Scientist: This site on a TIGR00296 family protein mixes greasy side chains, charged groups and loop backbone. How can a 66-residue minibinder satisfy all three?

Target: MLTEEQGEFLVKLARRIIESFVRNEKIEKPKNIKPFMNEKRGVFCTLTKNGKLRGCIGLPYPTHKLVDAVVEAAVGSTQDPRFPSVTEDELKDIKIEISVLTTPKKIDATGEEILEKIKPKEDGLIIKYGFNQGLFLPQVWEELPNKTEFLDHLCLKAGLAPGYWKKPGVEFYGFRVQAFKEK

Starting binder: MSRRERRRRRHRELYALWEEMKEILIKRGIMTEEEIERFEEIMGFPFGEDFTARNLLRIFRFLLKR

The two are predicted to dock like this:
């Protein structure tokens, strides 16, 4: 779990990276690297403009050092294909939110046992089967509060048929999200 | 071409395919625009790095059964 001070640092980093990128200036990573920055973590960067979604891009799997993931997610959020690229004039109206995922932990469950092991509104979930995997953030529970519907859609996200979560050999990993908003 | 640029090209191609699928779902009265928007929020568009046209077809078949 990151401290509020660490989260504030990531948000300020994201602001600086976004502004440099949008202004066609060199992107410079922090030089003074602290241990939390080297942990591999999933990250999302969400931009809002006047209270509305303006871009949201992330690296959901923990494949990059946290500092690198924030840089990539921040740049990516300005280039979200659902929206035009962010322009310099918009920067003053944009608010940044950095979401940091906890390290996923394997859930000791097979098949229908998973129904008793997941907590709606709290748990993010990864399903894995062979080379197929999918991930839902905890906020997805707001749209899919029913556990079987949540799992069926997660299967689809992973490229699996609905109901595949019941099959032997399917693995589940749980995680949580910390969101840090720009003040 | 950078890794980020390749990822964006793949996403644009999948997005174009998804747009065609959405038009079919609407024209056939299977889903409203609101239902599609809700589904898109759930699935986390744009699709992830490993997502393929085959996976998108599986989703389309699932939605056609509504």
């Amino acid at each position: 779990m990151l401290t509020e001070e660490q989260g504030e640092f990531l948000v300020k980093l994201a602001r600086r990276i976004i502004e440099s990128f949008v202004r066609n200036e060199k992107i410079e990573k922090p030089k003074n690297i602290k241990p939390f920055m080297n942990e591999k973590r999933g990250v999302f960067c969400t931009l809002t403009k006047n209270g509305k979604l303006r871009g949201c891009i992330g690296l959901p799997y923990p494949t990059h050092k946290l500092v690198d993931a924030v840089v990539e997610a921040a740049v990516g959020s300005t280039q979200d294909p659902r929206f035009p690229s962010v322009t310099e004039d918009e920067l003053k109206d944009i608010k940044i939110e950095i979401s940091v995922l906890t390290t996923p932990k394997k859930i000791d469950a097979t098949g229908e046992e998973i129904l008793e092991k997941i907590k709606p509104k709290e748990d993010g979930l990864i399903i894995k089967y062979g080379f197929n995997q999918g991930l839902f953030l905890p906020q997805v529970w707001e749209e899919l509060p029913n556990k079987t519907e949540f799992l069926d859609h997660l299967c689809l996200k992973a490229g699996l048929a609905p109901g595949y979560w019941k099959k032997p050999g399917v693995e589940f990993y749980g995680f949580r999200v910390q969101a840090f908003k720009e003040k | 071409m950078s890794r980020r640029e390749r990822r964006r090209r793949r996403h644009r191609e999948l997005y174009a395919l998804w747009e065609e699928m959405k038009e079919i779902l609407i024209k056939r009265g299977i889903m409203t625009e609101e239902e599609i928007e809700r589904f898109e929020e759930i699935m986390g568009f744009p699709f992830g790095e490993d997502f393929t046209a085959r996976n998108l077809l599986r989703i389309f078949r699932f939605l056609l059964k509504r």

Colleague: Everything I say about binding comes from predictions of the interface, so structures and outcomes alike are computed, not measured. Each step changes the parent, the best binder so far.

Scientist: Binder Ile42, in helix 2, rests against target Glu143 and Leu144. Can you tell me whether I42S improves affinity?

Colleague: No, predicted affinity drops sharply, and no reliable pose emerges. Serine is probably too small and polar to cover that patch.

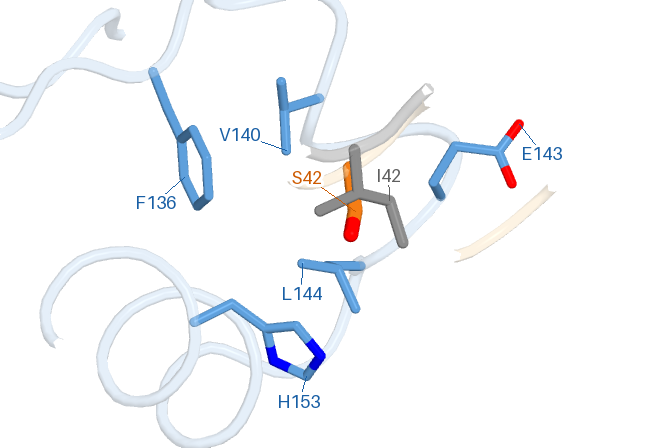
I42S on the earlier pose near target Glu143 and Leu144, with the old side chain gray, the new one orange and target residues blue. The close-ups each come from a single predicted structure, whose polar contacts are dashed; the text counts only contacts that most of the models share.

Scientist: Phe45, in the binder's loop, only grazes target Arg82. Does F45L make a weaker binder?

Colleague: Stronger, in fact, by prediction, so this becomes the parent. Leu45 finds no steady partner, but the pose shifts: binder Arg4 forms a salt bridge with target Glu72, Phe47 meets target Arg82, and Glu49 meets target Leu59. The benefit seems indirect.

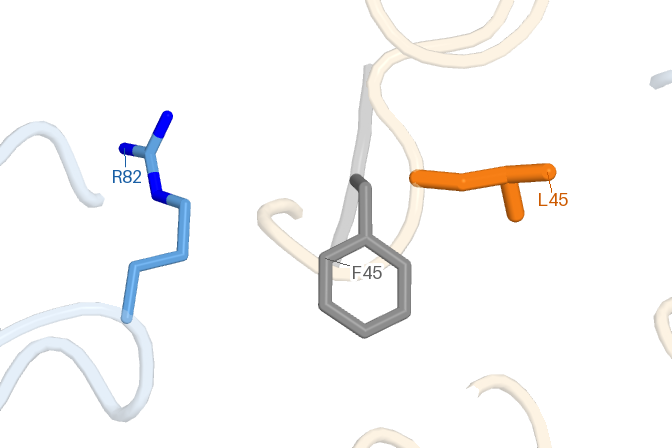
F45L beside target Arg82.

Scientist: Besides those contacts of Arg4 and Glu49, binder Arg38 bonds to both the side chain and backbone of target Glu143. Is the binder improved by R4K+R38Y+E49Q?

Colleague: It appears not; modelled binding is far worse, with no dependable pose. Tyrosine cannot keep Arg38's salt bridge, but the three changes can't be separated.

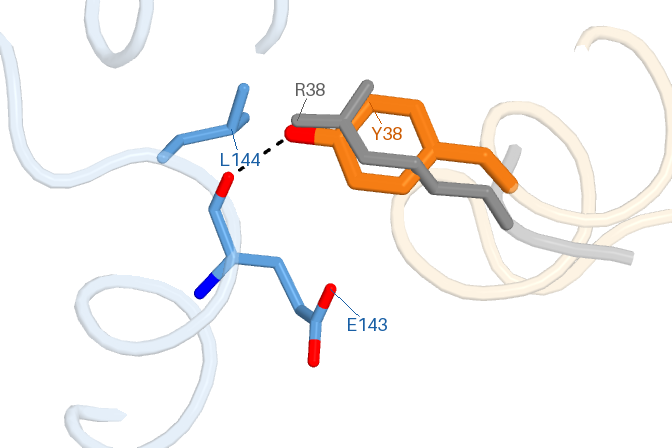
R38Y near target Glu143 and Leu144.

Scientist: Binder Arg8, in helix 1, touches target Gln79. In the loop, Gly44 has no steady partner and Phe47 lies against target Arg82. Which way does binding move with R8F+G44F+F47L?

Colleague: Upward in the prediction, and all three are carried forward. Phe8 covers target Val75, Gly76 and Gln79, and Phe44's backbone hydrogen-bonds to target Arg82. Leu47 pairs its backbone with target Cys56 and Gly58 while touching Ile57, Pro81 and Arg82. The loop seems better seated, though no single change can claim the credit.

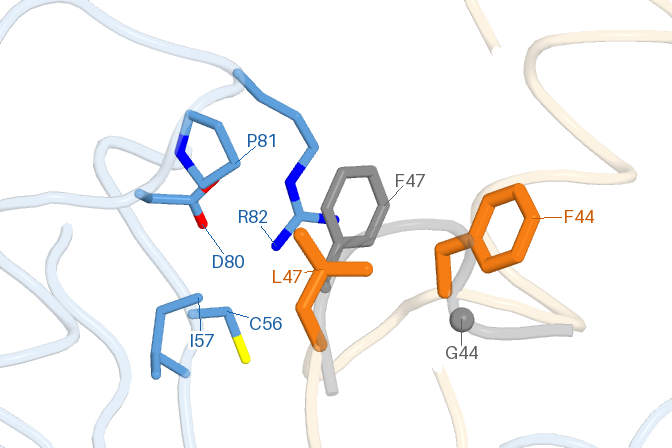
F47L and G44F near target Cys56, Ile57, Pro81 and Arg82.

Scientist: Starting from those new contacts, would you classify F8W+F44Y+L47F as enhancing, neutral or detrimental?

Colleague: Detrimental, as computed. Trp8 additionally reaches target Phe21, and Tyr44 hydrogen-bonds to target Gln139, but Phe47 moves to target Lys157 and loses the backbone pairing. Together, the larger side chains may unseat the loop.

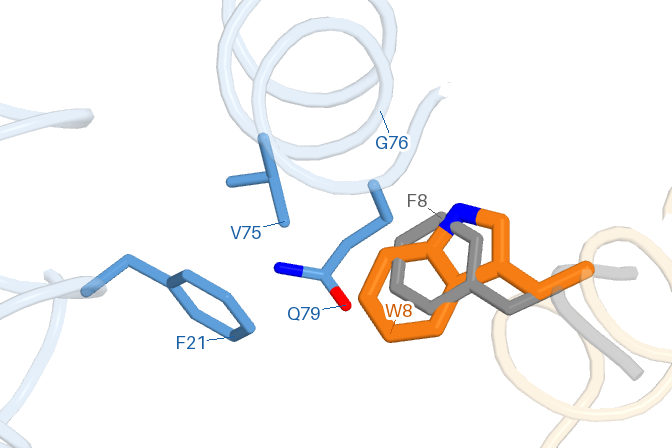
F8W against target Phe21, Val75, Gly76 and Gln79.

Scientist: The parent's Leu47 sits among target Ile57, Pro81 and Arg82. Does L47N improve affinity?

Colleague: No, predicted affinity drops. Asn47 keeps the backbone bond to target Cys56 and gains a hydrogen bond to Asp80, but leaves Ile57 and Pro81. A polar contact apparently cannot repay the lost hydrophobic ones.

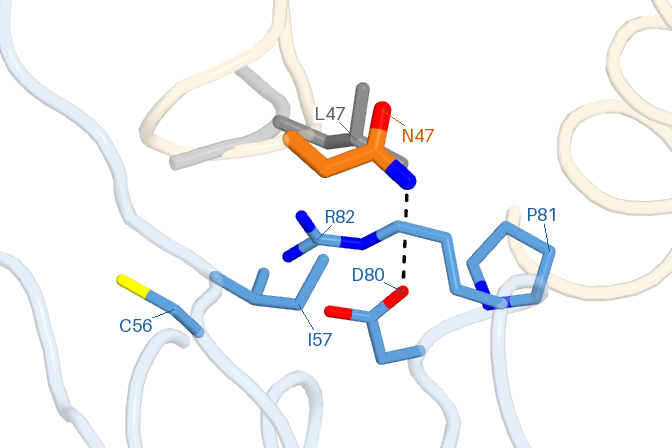
L47N among target Cys56, Ile57, Asp80, Pro81 and Arg82.

Scientist: Leu47's backbone also pairs with target Cys56 and Gly58. Would L47P weaken the binder?

Colleague: Yes, it is modelled as weaker. Pro47 touches only target Ile57. Proline has no backbone NH to donate and restricts the chain, which probably spoils the pairing.

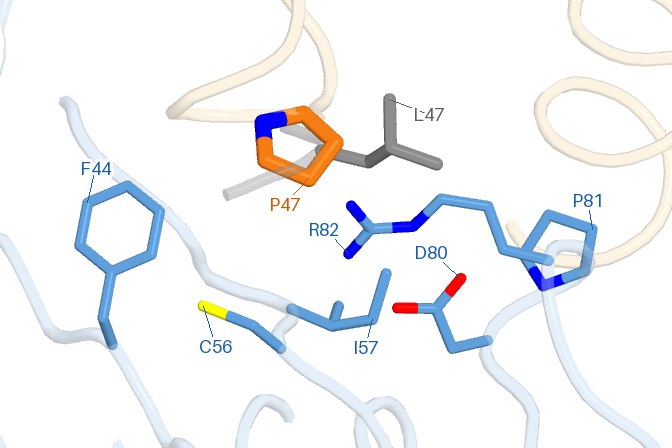
L47P near target Cys56, Ile57 and Pro81.

Scientist: Binder Phe44 bonds to target Arg82 through its backbone. Is the design improved by F44D?

Colleague: It appears not; predicted binding worsens. Asp44 merely brushes target Lys157, and binder Leu45 and Pro46 both lose target Cys56. The ring may help shape the loop, even though the bond came from the backbone.

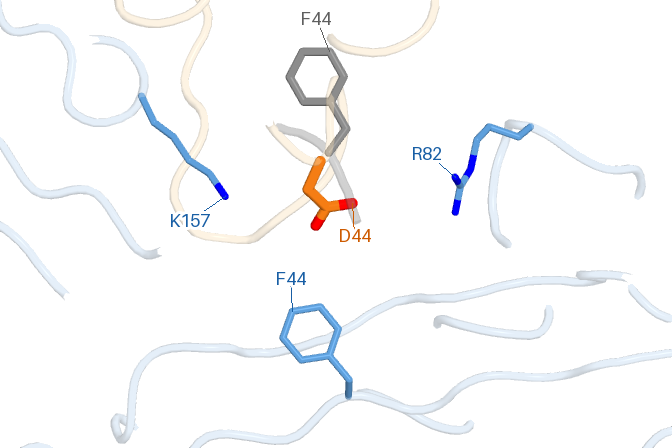
F44D with target Phe44, Arg82 and Lys157.

Scientist: Binder Pro46 nestles against the target's own Phe44, plus Cys56, Ile57 and Leu137. In which direction does P46W move binding?

Colleague: Neither, by prediction, so proline stays. Trp46 keeps target Phe44 and Leu137 while trading Cys56 and Ile57 for Pro60 and Leu135. One set of nonpolar contacts seems to replace another.

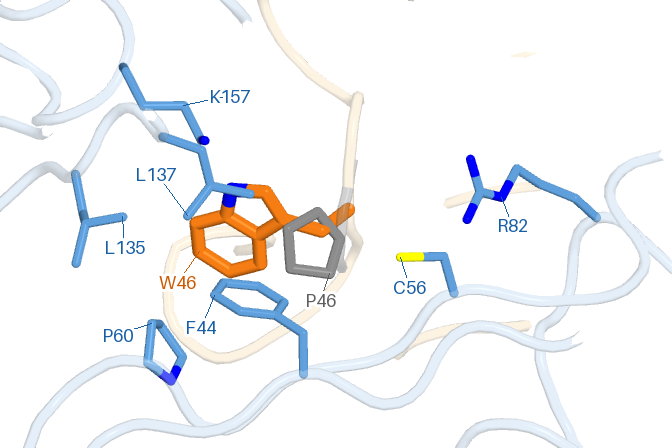
P46W among target Phe44, Pro60, Leu135 and Leu137.

Scientist: Binder Phe8 covers target Val75, Gly76 and Gln79. Is the reversal F8R enhancing, neutral or detrimental?

Colleague: Neutral in the model, and the parent keeps phenylalanine. Arg8 touches only target Gln79, so the ring's extra contacts seem to add little.

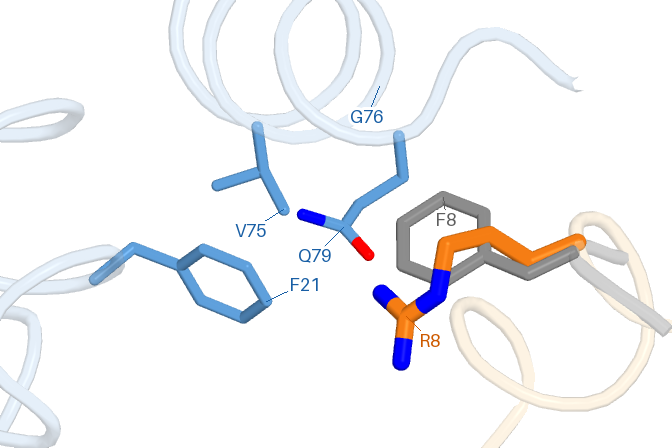
F8R near target Val75, Gly76 and Gln79.

Scientist: Back at binder Leu47, paired with target Cys56 and Gly58, does L47F alone improve affinity?

Colleague: No, predicted affinity is steady, and leucine stays. Phe47 keeps the bond to target Cys56 and touches Ile57, Pro81 and Arg82. Either hydrophobic side chain seems to serve, so this change alone doesn't explain the loss with F8W+F44Y+L47F.

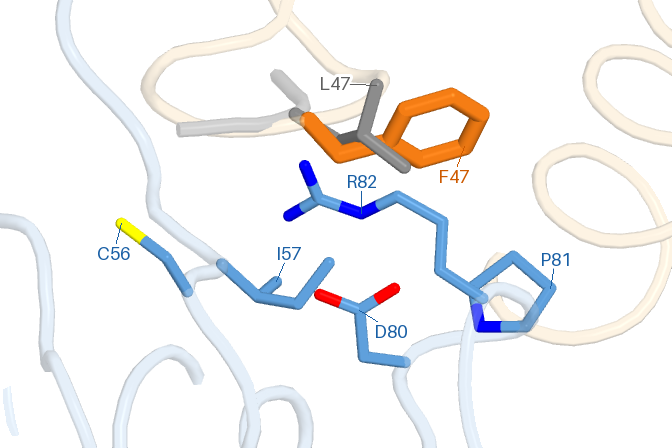
L47F against target Cys56, Ile57, Pro81 and Arg82.

Scientist: Glu49, in the binder's loop, lies along target Leu59 and Tyr61. Does E49K make a weaker binder?

Colleague: Yes, weaker as computed. Lys49 keeps only target Tyr61, and neighboring binder Asp50 loses its hydrogen bond to that tyrosine and its salt bridge to target Lys157. Reversing the charge may disturb this stretch of loop.

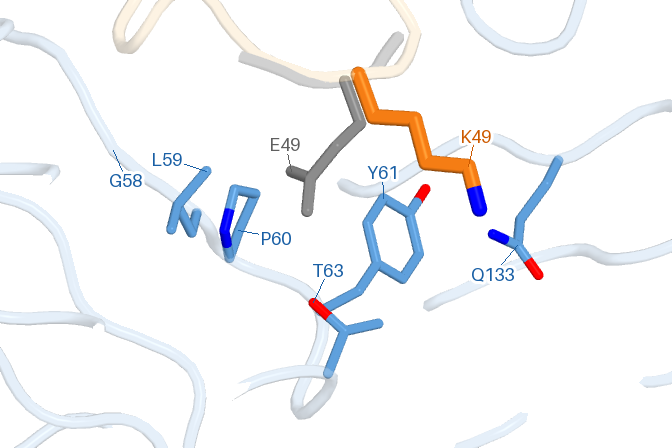
E49K near target Leu59, Pro60 and Tyr61.

Scientist: Binder Phe62, in helix 3, leans on target Leu156 and Pro162. Is F62Y an improvement?

Colleague: It appears not; the prediction is about the same, so phenylalanine remains. Tyr62 has the same partners, and its hydroxyl seems to add nothing.

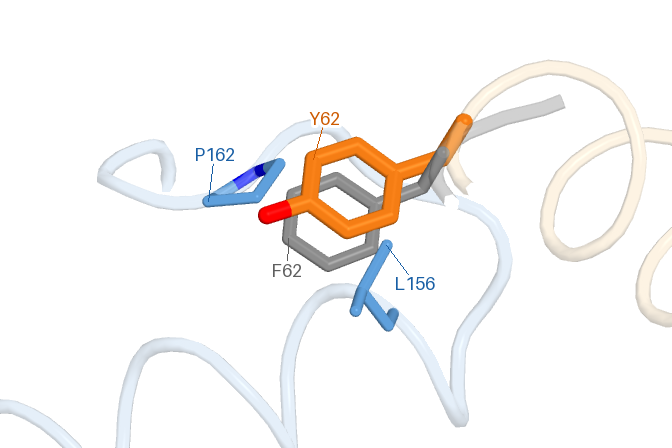
F62Y against target Leu156 and Pro162.

Scientist: Binder Met43 touches target Phe136, Leu156 and Lys157. Asp50 bonds to target Tyr61, Lys157 and the Leu135 backbone, and Arg58 to the target's Gly159 backbone. Which way does M43Q+D50K+R58M go?

Colleague: Downward: modelled binding deteriorates. Gln43 gains a hydrogen bond to the target's His153 backbone but leaves Phe136. Lys50 touches only target Gln133, and Met58 stays beside Gly159 without the hydrogen bond. Losing Asp50's network is a plausible cause, but it isn't isolated.

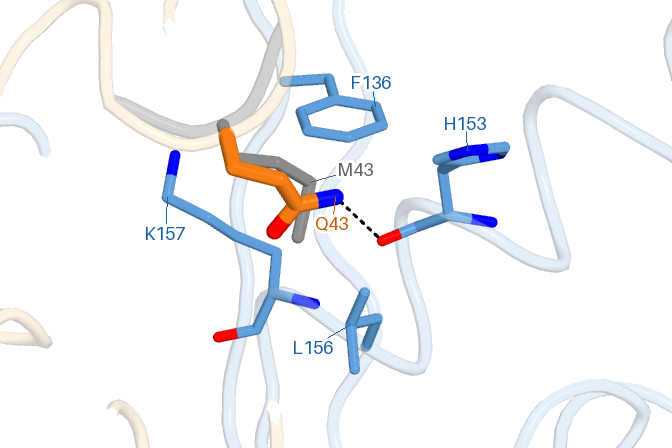
M43Q among target Phe136, His153, Leu156 and Lys157.

Scientist: Binder Gly48 just skims target Gly58 and Pro60. How would you classify G48L?

Colleague: Detrimental, by prediction. Leu48 finds no lasting contact, and binder Leu47 loses both backbone bonds. The loop probably needs glycine's small size or flexibility here.

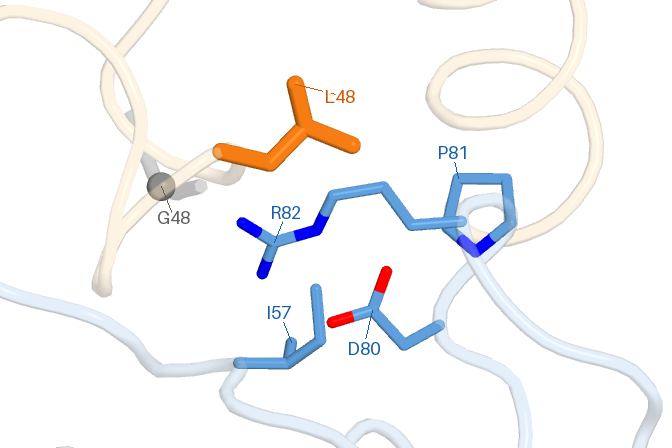
G48L, with the old binder laid onto the new pose, near target Ile57, Asp80, Pro81 and Arg82.

Scientist: Binder Ile42 now touches target Phe136 as well as Glu143 and Leu144. Does I42D improve affinity?

Colleague: No, predicted affinity falls steeply. Asp42 retains only target Phe136, and binder Arg38 loses its salt bridge to Glu143. Together with the serine result, this suggests a need for hydrophobic bulk, and a negative charge near Glu143 may add repulsion.

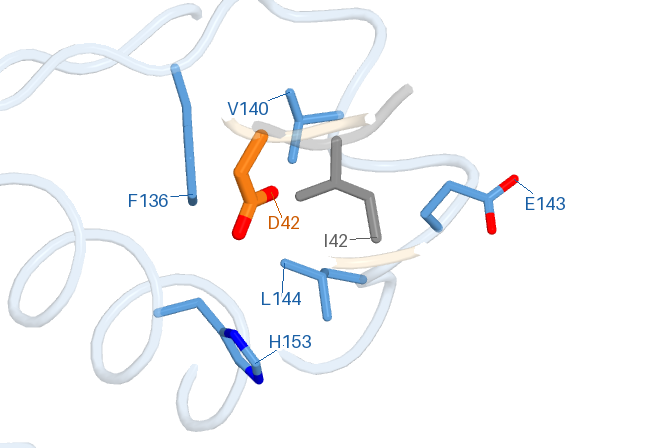
I42D near target Phe136, Glu143 and Leu144.

Scientist: Binder His11, in helix 1, touches target Pro81. Does H11Y weaken binding?

Colleague: No, it is predicted to be stronger and becomes the parent. Tyr11 spans target Ile57 and Pro81, and binder Leu45 gains target Leu53. The larger ring probably covers this nonpolar surface more fully.

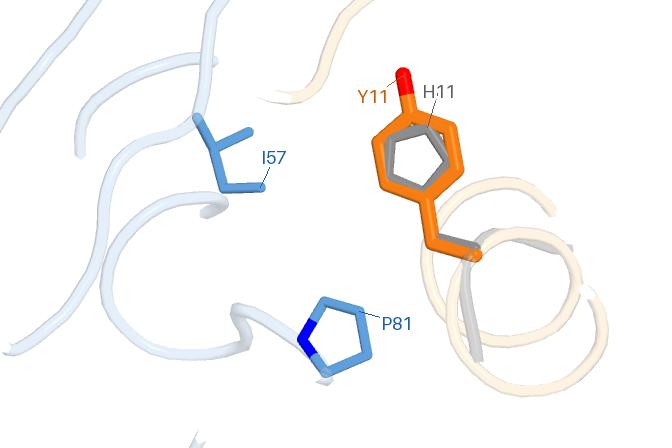
H11Y against target Ile57 and Pro81.

Scientist: Binder Glu49 still lies along target Leu59 and Tyr61. Is the design improved by E49D?

Colleague: It appears not; computed binding worsens. Asp49 scarcely reaches target Leu59 and Pro60, and binder Asp50 again loses its hydrogen bond to Tyr61. The charge is unchanged, so glutamate's length seems to matter too.

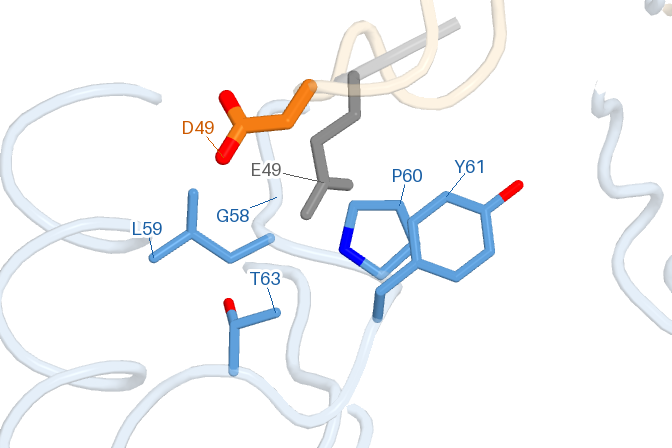
E49D near target Leu59, Pro60 and Tyr61.

Scientist: Which design comes out best?

Colleague: The one carrying R8F+H11Y+G44F+F45L+F47L. It has a confident modelled interface and is predicted to bind far better than the start.

Final binder: MSRRERRFRRYRELYALWEEMKEILIKRGIMTEEEIERFEEIMFLPLGEDFTARNLLRIFRFLLKR

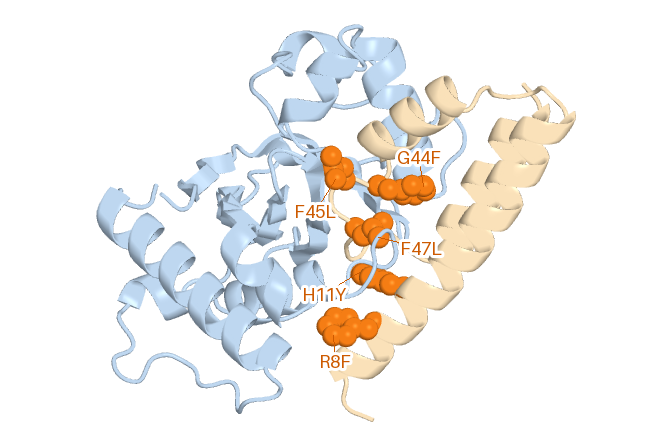
The final complex, with the target pale blue, the binder pale orange and side chains that differ from the start as orange spheres.

Scientist: So what does this target want from a binder?

Colleague: The predictions favor hydrophobic bulk at binder position 42, against target Phe136 and Leu144, and tyrosine at 11, over target Ile57 and Pro81. In the loop they favor phenylalanine over aspartate at 44, leucine at 45, glycine at 48 and glutamate at 49. Position 47 suits leucine or phenylalanine, with its backbone free to pair with target Cys56.

Binder Arg4, Arg38 and Asp50 form salt bridges with target Glu72, Glu143 and Lys157, and look worth keeping, though none was changed alone. Positions 8, 46 and 62 tolerate the single swaps tried. The predictions argue against small polar residues at 42, asparagine or proline at 47, bulk at 48, and a shorter or positive side chain at 49.